This site on an MmcQ/YjbR family DNA-binding protein posed a problem of mixed chemistry. Arginines and lysines lay beside exposed aromatic rings and a few acidic side chains, so a binder had to accommodate charge and cover greasy surface within the same patch.

Target sequence: MTFDEVRRIALAWRGVEEGTSYGTPALKVKGKMLARLREDGDTLVVKGVGPDERAWLIESEPDVYYVTDHYAGWPIVLVRLSAAHPDAVKNLLLREWQAIVPAKWRDEAPGGAN

Starting design, a 68-residue minibinder: GEEEEFAITLEDIVRFLRKFRRYYRREFERALARFEAGDPDAVAALRQLYYDMLSDMADMLDFVENSQ

Predicted starting complex, target first:
């Protein structure tokens, strides 16, 4: 997948906006980061991923998920979008969105059809 | 209230910076040794390390500034 696809998916959720983070695109909700595109244009920084889940993701799909040791103890994983499955990325971002936003937003249709 | 598991401390930042510095010092030293040995891929390796280092710095700064 590409970041254009990530953008299209996440911007459909209530309160999600695109900005920049140190010169590259970023997706935010309520002032908190959902994801940041790294300088290579293909690697997505995904937050809300604890050490045990990250280790499992990397072991299961090392061509998609990675991290270096200086990120030990930080709740992130790096995702190579060119190798990633869109549904997997969507589910990680949706979970972080759900963790940030009020419970009312999760129970309501975001920007729902009228 | 619920406990915030991802609250960032000064100690967390220092730990990241110590590992970050050690990692890139080692990797740049290795890539420079490859260049001195005439490895034709050494410049590409150095360029990649430069972009990775900038990305890691930006990721950490962003995490610190936008995590609560």
């Amino acid at each position: 997948m590409t970041f254009d696809e990530v953008r299209r998916i996440a911007l459909a959720w209530r309160g999600v906006e695109e900005g920049t983070s140190y010169g590259t695109p970023a997706l935010k909700v309520k002032g908190k980061m959902l994801a940041r595109l790294r300088e290579d244009g293909d690697t997505l920084v995904v937050k809300g991923v604890g050490p045990d889940e990250r280790a499992w993701l990397i072991e299961s799909e090392p061509d998609v998920y990675y991290v270096t040791d200086h990120y030990a103890g930080w709740p992130i994983v790096l995702v190579r979008l060119s190798a990633a499955h869109p549904d997997a990325v969507k589910n990680l971002l949706l979970r972080e969105w759900q963790a940030i936003v009020p419970a009312k937003w999760r129970d309501e249709a975001p920007g729902g059809a009228n | 209230g619920e406990e915030e598991e991802f609250a960032i401390t000064l100690e967390d930042i220092v730990r990241f910076l110590r590992k970050f510095r050690r990692y890139y010092r080692r990797e740049f030293e290795r890539a420079l040794a490859r260049f001195e040995a005439g490895d034709p891929d050494a410049v590409a390796a150095l360029r990649q390390l430069y972009y990775d280092m900038l990305s890691d710095m930006a990721d950490m700064l962003d995490f610190v500034e936008n995590s609560q």

The structures and outcomes here came from computational modelling and remain plausible but untested predictions.

At the start, the binder's second helix ran past target Arg36 and Arg38, presenting Asp56, Asp59 and Asp62, and continued toward target Tyr22 and Met33. Its first helix and the preceding loop covered the target's stretch from Asp69 to Pro75. Each round made one mutation in the incumbent, the best design up to that point.

## Round 1: A58Q

With A58Q, predicted binding was reduced. Ala58, in the binder's second helix, had rested against target Tyr22. Glutamine kept that contact and reached target Arg36, but binder Asp12 and Phe63 lost touch with target Trp74 and Pro75, respectively. The longer side chain may have disturbed the helix's seating, and alanine stayed.

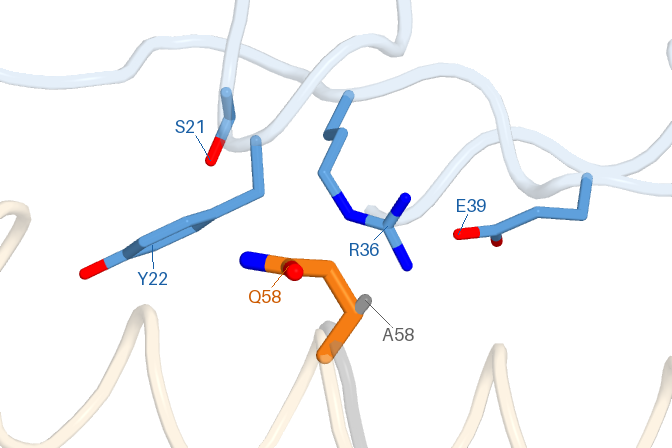
A58Q near target Ser21, Tyr22, Arg36 and Glu39, with the old side chain gray, the new one orange and target residues blue. Throughout, dashed lines are the polar contacts of just the one model drawn; the text counts only contacts that most of the models share.

## Round 2: Y51R

Y51R was predicted to improve binding and became the incumbent. Neither tyrosine nor arginine made steady contact with the target from this point in the second helix, so the contacts did not explain the gain. A longer-range attraction to target Glu39 and Asp40 was one possibility.

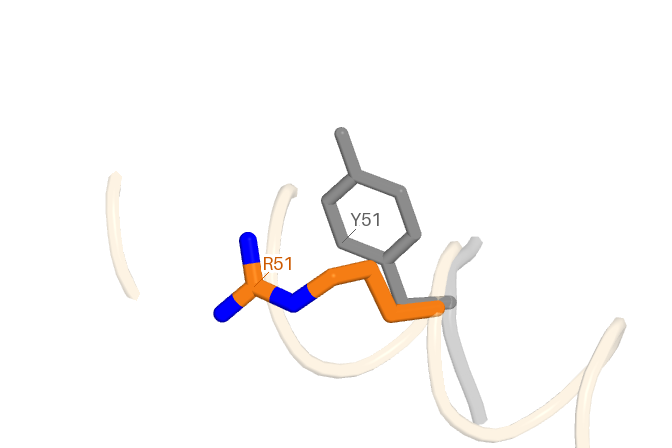
Y51R, with no target residue close enough to be drawn.

## Round 3: S55G

Computed binding went down with S55G, which was discarded. In the second helix, binder Ser55 had lain against target Arg38 and hydrogen-bonded to Glu39, whereas glycine only grazed target Tyr22 and Arg36. The pose shifted, and although binder Arg51 gained a salt bridge to Glu39, Asp59 lost its own to Arg38. The serine probably helped hold the helix in register.

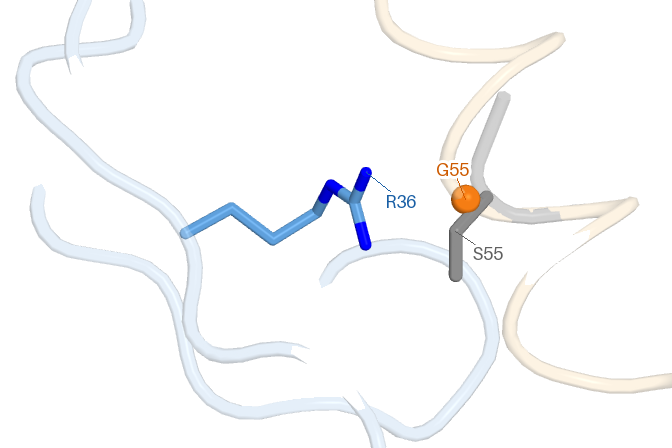
S55G near target Arg36, with the old binder laid onto the new pose.

## Round 4: D52E

D52E left predicted binding essentially unchanged. Binder Asp52, also in the second helix, had only brushed target Arg38, and glutamate did the same. The extra methylene preserved the charge without adding an interaction, and the incumbent kept aspartate.

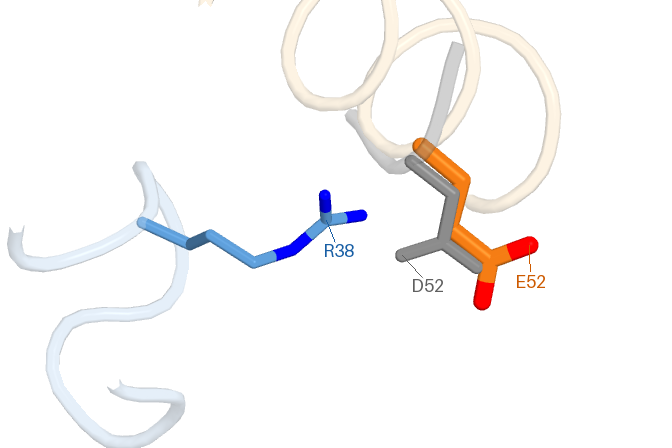
D52E beside target Arg38.

## Round 5: E65Q

E65Q was predicted to impair binding and was dropped. Near the end of the second helix, binder Glu65 had both hydrogen-bonded to target Tyr22 and leaned against it. Glutamine retained only the hydrogen bond. A neutral amide is generally a weaker partner for a tyrosine hydroxyl than a carboxylate is, which may account for the loss.

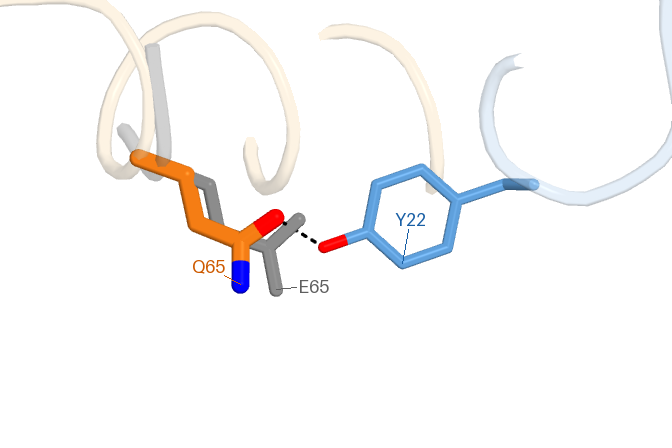
E65Q beside target Tyr22.

## Round 6: Q48R

Predicted binding was improved by Q48R, which joined Y51R in the incumbent. Position 48, in the second helix, had no steady target contact before or after. However, binder Arg51 now settled against target Glu39 and Asp40, while Glu65 stopped leaning on target Tyr22. The benefit appeared indirect, perhaps reflecting more positive charge near that acidic loop.

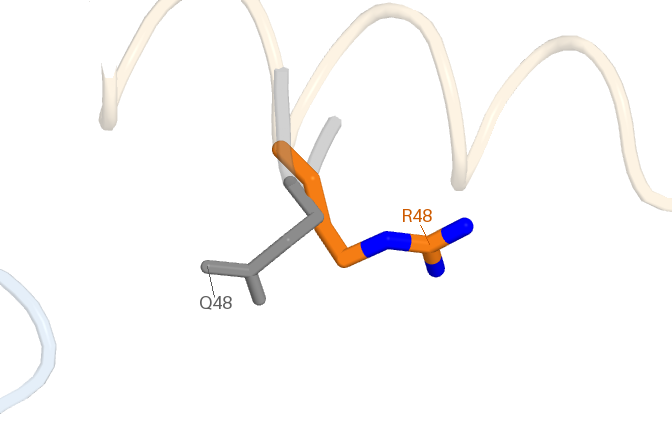
Q48R, with no target residue near enough to be shown.

## Round 7: S55G

Repeated on the new incumbent, S55G sent computed binding sharply down. The serine's contacts with target Arg38 and Glu39 gave way to a backbone hydrogen bond with Arg36, and the pose shifted again. Binder Arg22 gained a salt bridge to target Asp69, but Arg51 left target Asp40. Serine was retained, having apparently steadied the pose in both backgrounds.

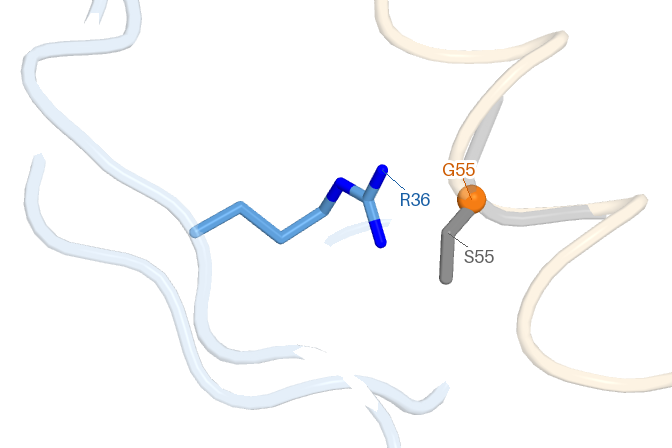
S55G and target Arg36, with the old binder superimposed on the new pose.

## Round 8: F20Y

F20Y greatly reduced predicted binding and was rejected. Either ring, projecting from the binder's first helix, lay against target His70. With tyrosine, however, binder Asp56 and Asp59 lost their side-chain hydrogen bonds to target Tyr71, and backbone bonds from residues 56 and 60 appeared instead. The added hydroxyl seemed to upset the neighboring polar network.

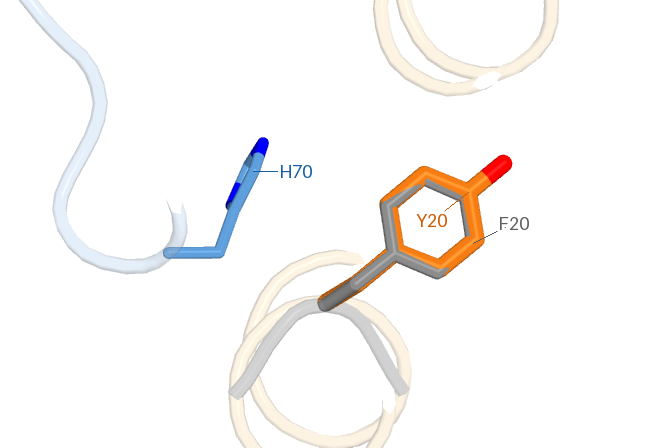
F20Y against target His70.

## Round 9: D52E

On its second outing, D52E was predicted to impair binding severely. Where aspartate had skimmed target Arg38, glutamate now met target Glu39 in a shifted pose, and binder Ser55 lost its contacts with both. The same mutation had been neutral before Q48R, so its effect seemed to depend on the background, possibly because it now brought like charges together. Asp52 stayed.

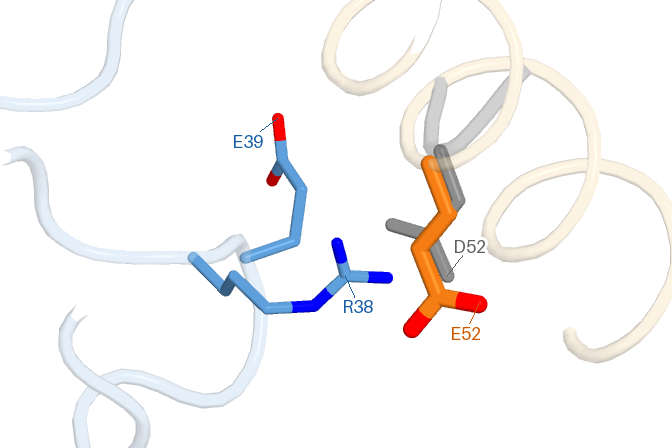
D52E near target Arg38 and Glu39, with the old binder laid onto the new pose.

## Round 10: D59L

Computed binding fell steeply with D59L, and it was set aside. From the middle of the second helix, binder Asp59 had formed salt bridges with target Arg36 and Arg38, hydrogen-bonded to Tyr71 and touched Val45. Leucine made nonpolar contacts with target Met33, Val45, Tyr71 and Ile76. These, even with a new salt bridge from binder Asp52 to Arg38, apparently could not replace the carboxylate.

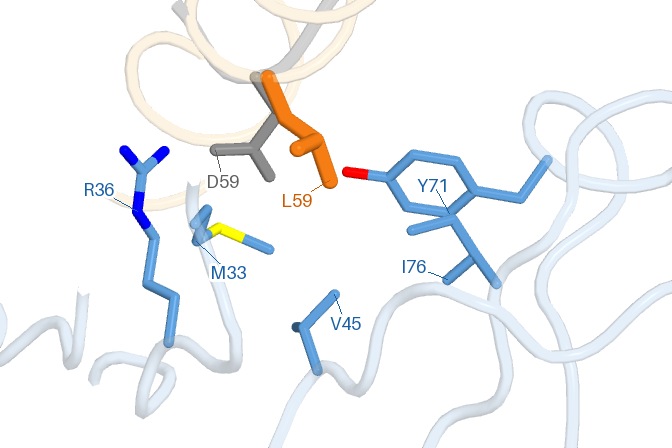
D59L among target Met33, Arg36, Val45, Tyr71 and Ile76, with the old binder overlaid on the new pose.

## Round 11: E65S

E65S brought a large reduction in predicted binding, so glutamate remained. Serine still hydrogen-bonded to target Tyr22, but binder Asn66 lost its backbone hydrogen bond with target Met33, and Ser67 its bond to target Lys47. Together with E65Q, this suggested that a hydrogen bond alone was insufficient and that the negative charge mattered.

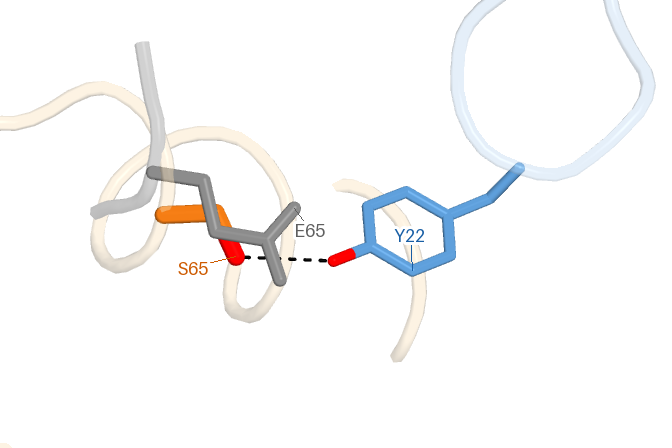
E65S next to target Tyr22.

## Round 12: L61W

L61W was predicted to impair binding heavily and was not kept. Binder Leu61, in the second helix, had nestled against target Tyr22. Tryptophan found no steady contact, and the binder adopted a different pose. The indole was probably too bulky for the original arrangement.

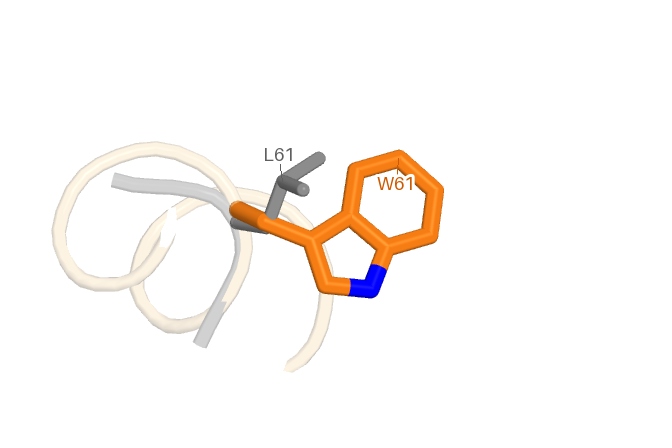
L61W, with the old binder laid onto the new pose and no target residue close enough to draw.

## Round 13: M60F

Predicted binding was much reduced by M60F, and methionine stayed. Both side chains reached target Trp74 from the second helix. With phenylalanine, binder Asp56 and Asp59 lost their side-chain hydrogen bonds to target Tyr71, as with F20Y, and Asp59 left target Val45. A rigid ring may have crowded a space that flexible methionine could fit.

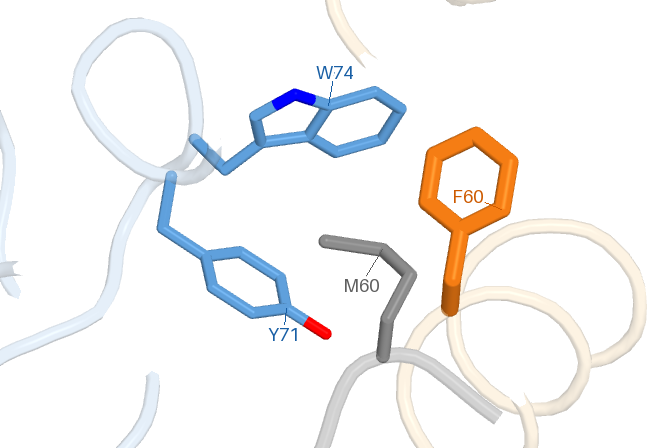
M60F beside target Tyr71 and Trp74.

## Round 14: D59F

With D59F, computed binding went far down, and the mutation was discarded. The aspartate's bonds to target Arg36, Arg38 and Tyr71 disappeared, and phenylalanine lay among target Met33, Lys47, Trp74 and Ile76 in a different pose. Like leucine, it offered the arginines no counter-charge, and its bulk may have added to the disruption.

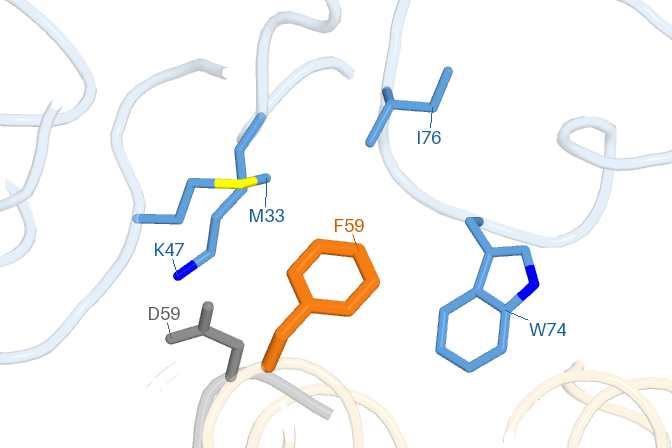
D59F among target Met33, Lys47, Trp74 and Ile76, with the old binder superimposed on the new pose.

## Round 15: D59T

D59T was also predicted to impair binding greatly, leaving aspartate in place. Threonine touched only target Tyr71, without the hydrogen bond or the salt bridges to Arg36 and Arg38. Because a small polar residue suffered along with the larger hydrophobic ones, the missing carboxylate was the likeliest common cause.

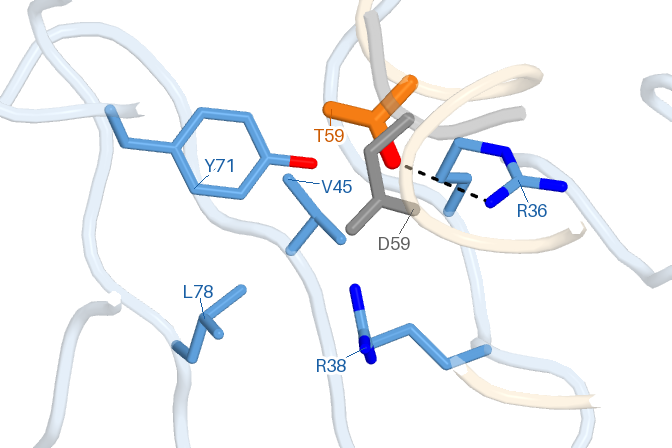
D59T near target Arg36, Arg38, Val45, Tyr71 and Leu78.

## Round 16: V64I

After V64I, predicted binding was about the same. Late in the binder's second helix, valine and isoleucine each touched target Trp74. The additional carbon seemed to be accommodated without benefit, and the incumbent kept valine.

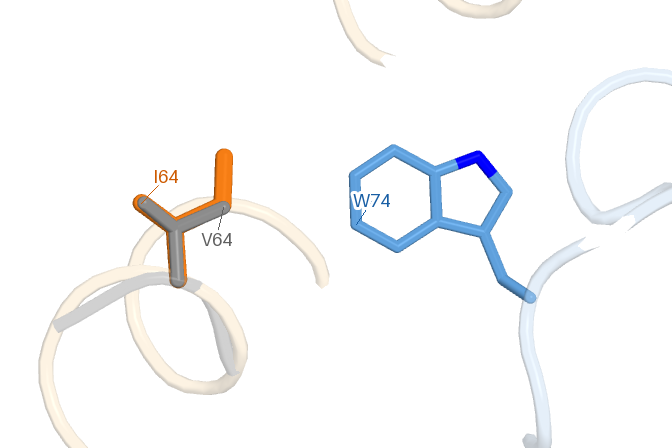
V64I against target Trp74.

## The resulting design

The best design was the incumbent from round 6, carrying Q48R and Y51R. Its predicted binding was greatly improved over the start, and its interface was modelled with confidence.

Final sequence: GEEEEFAITLEDIVRFLRKFRRYYRREFERALARFEAGDPDAVAALRRLYRDMLSDMADMLDFVENSQ

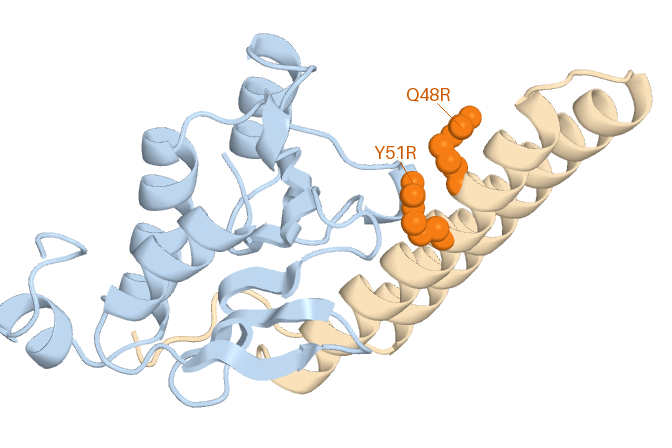
The whole final complex, with the target pale blue, the binder pale orange and the side chains that differ from the start as orange spheres.

## What the target wanted

The predictions favored an acidic center with closely fitted nonpolar residues around it. The clearest requirement was binder Asp59, paired with target Arg36, Arg38 and Tyr71. Binder Asp56 shared that network and bonded to target His70, though it was never varied. Toward target Glu39, the models preferred serine to glycine at position 55, and toward Tyr22 they preferred glutamate at 65.

Around the target's rings, the favored binder residues were small Ala58 and aliphatic Leu61 at Tyr22, Phe20 at His70, and flexible Met60 at Trp74, with valine or isoleucine at 64. Binder Phe6, Phe16 and Phe63 also covered the patch from His70 to Pro75 but went untested.

The predicted gains came from the rim, with arginines at binder positions 48 and 51, the latter meeting target Glu39 and Asp40. The predictions argued against removing the charge at 59 or 65, enlarging 58, 60 or 61, adding a hydroxyl at 20, and lengthening Asp52 once both arginines were present.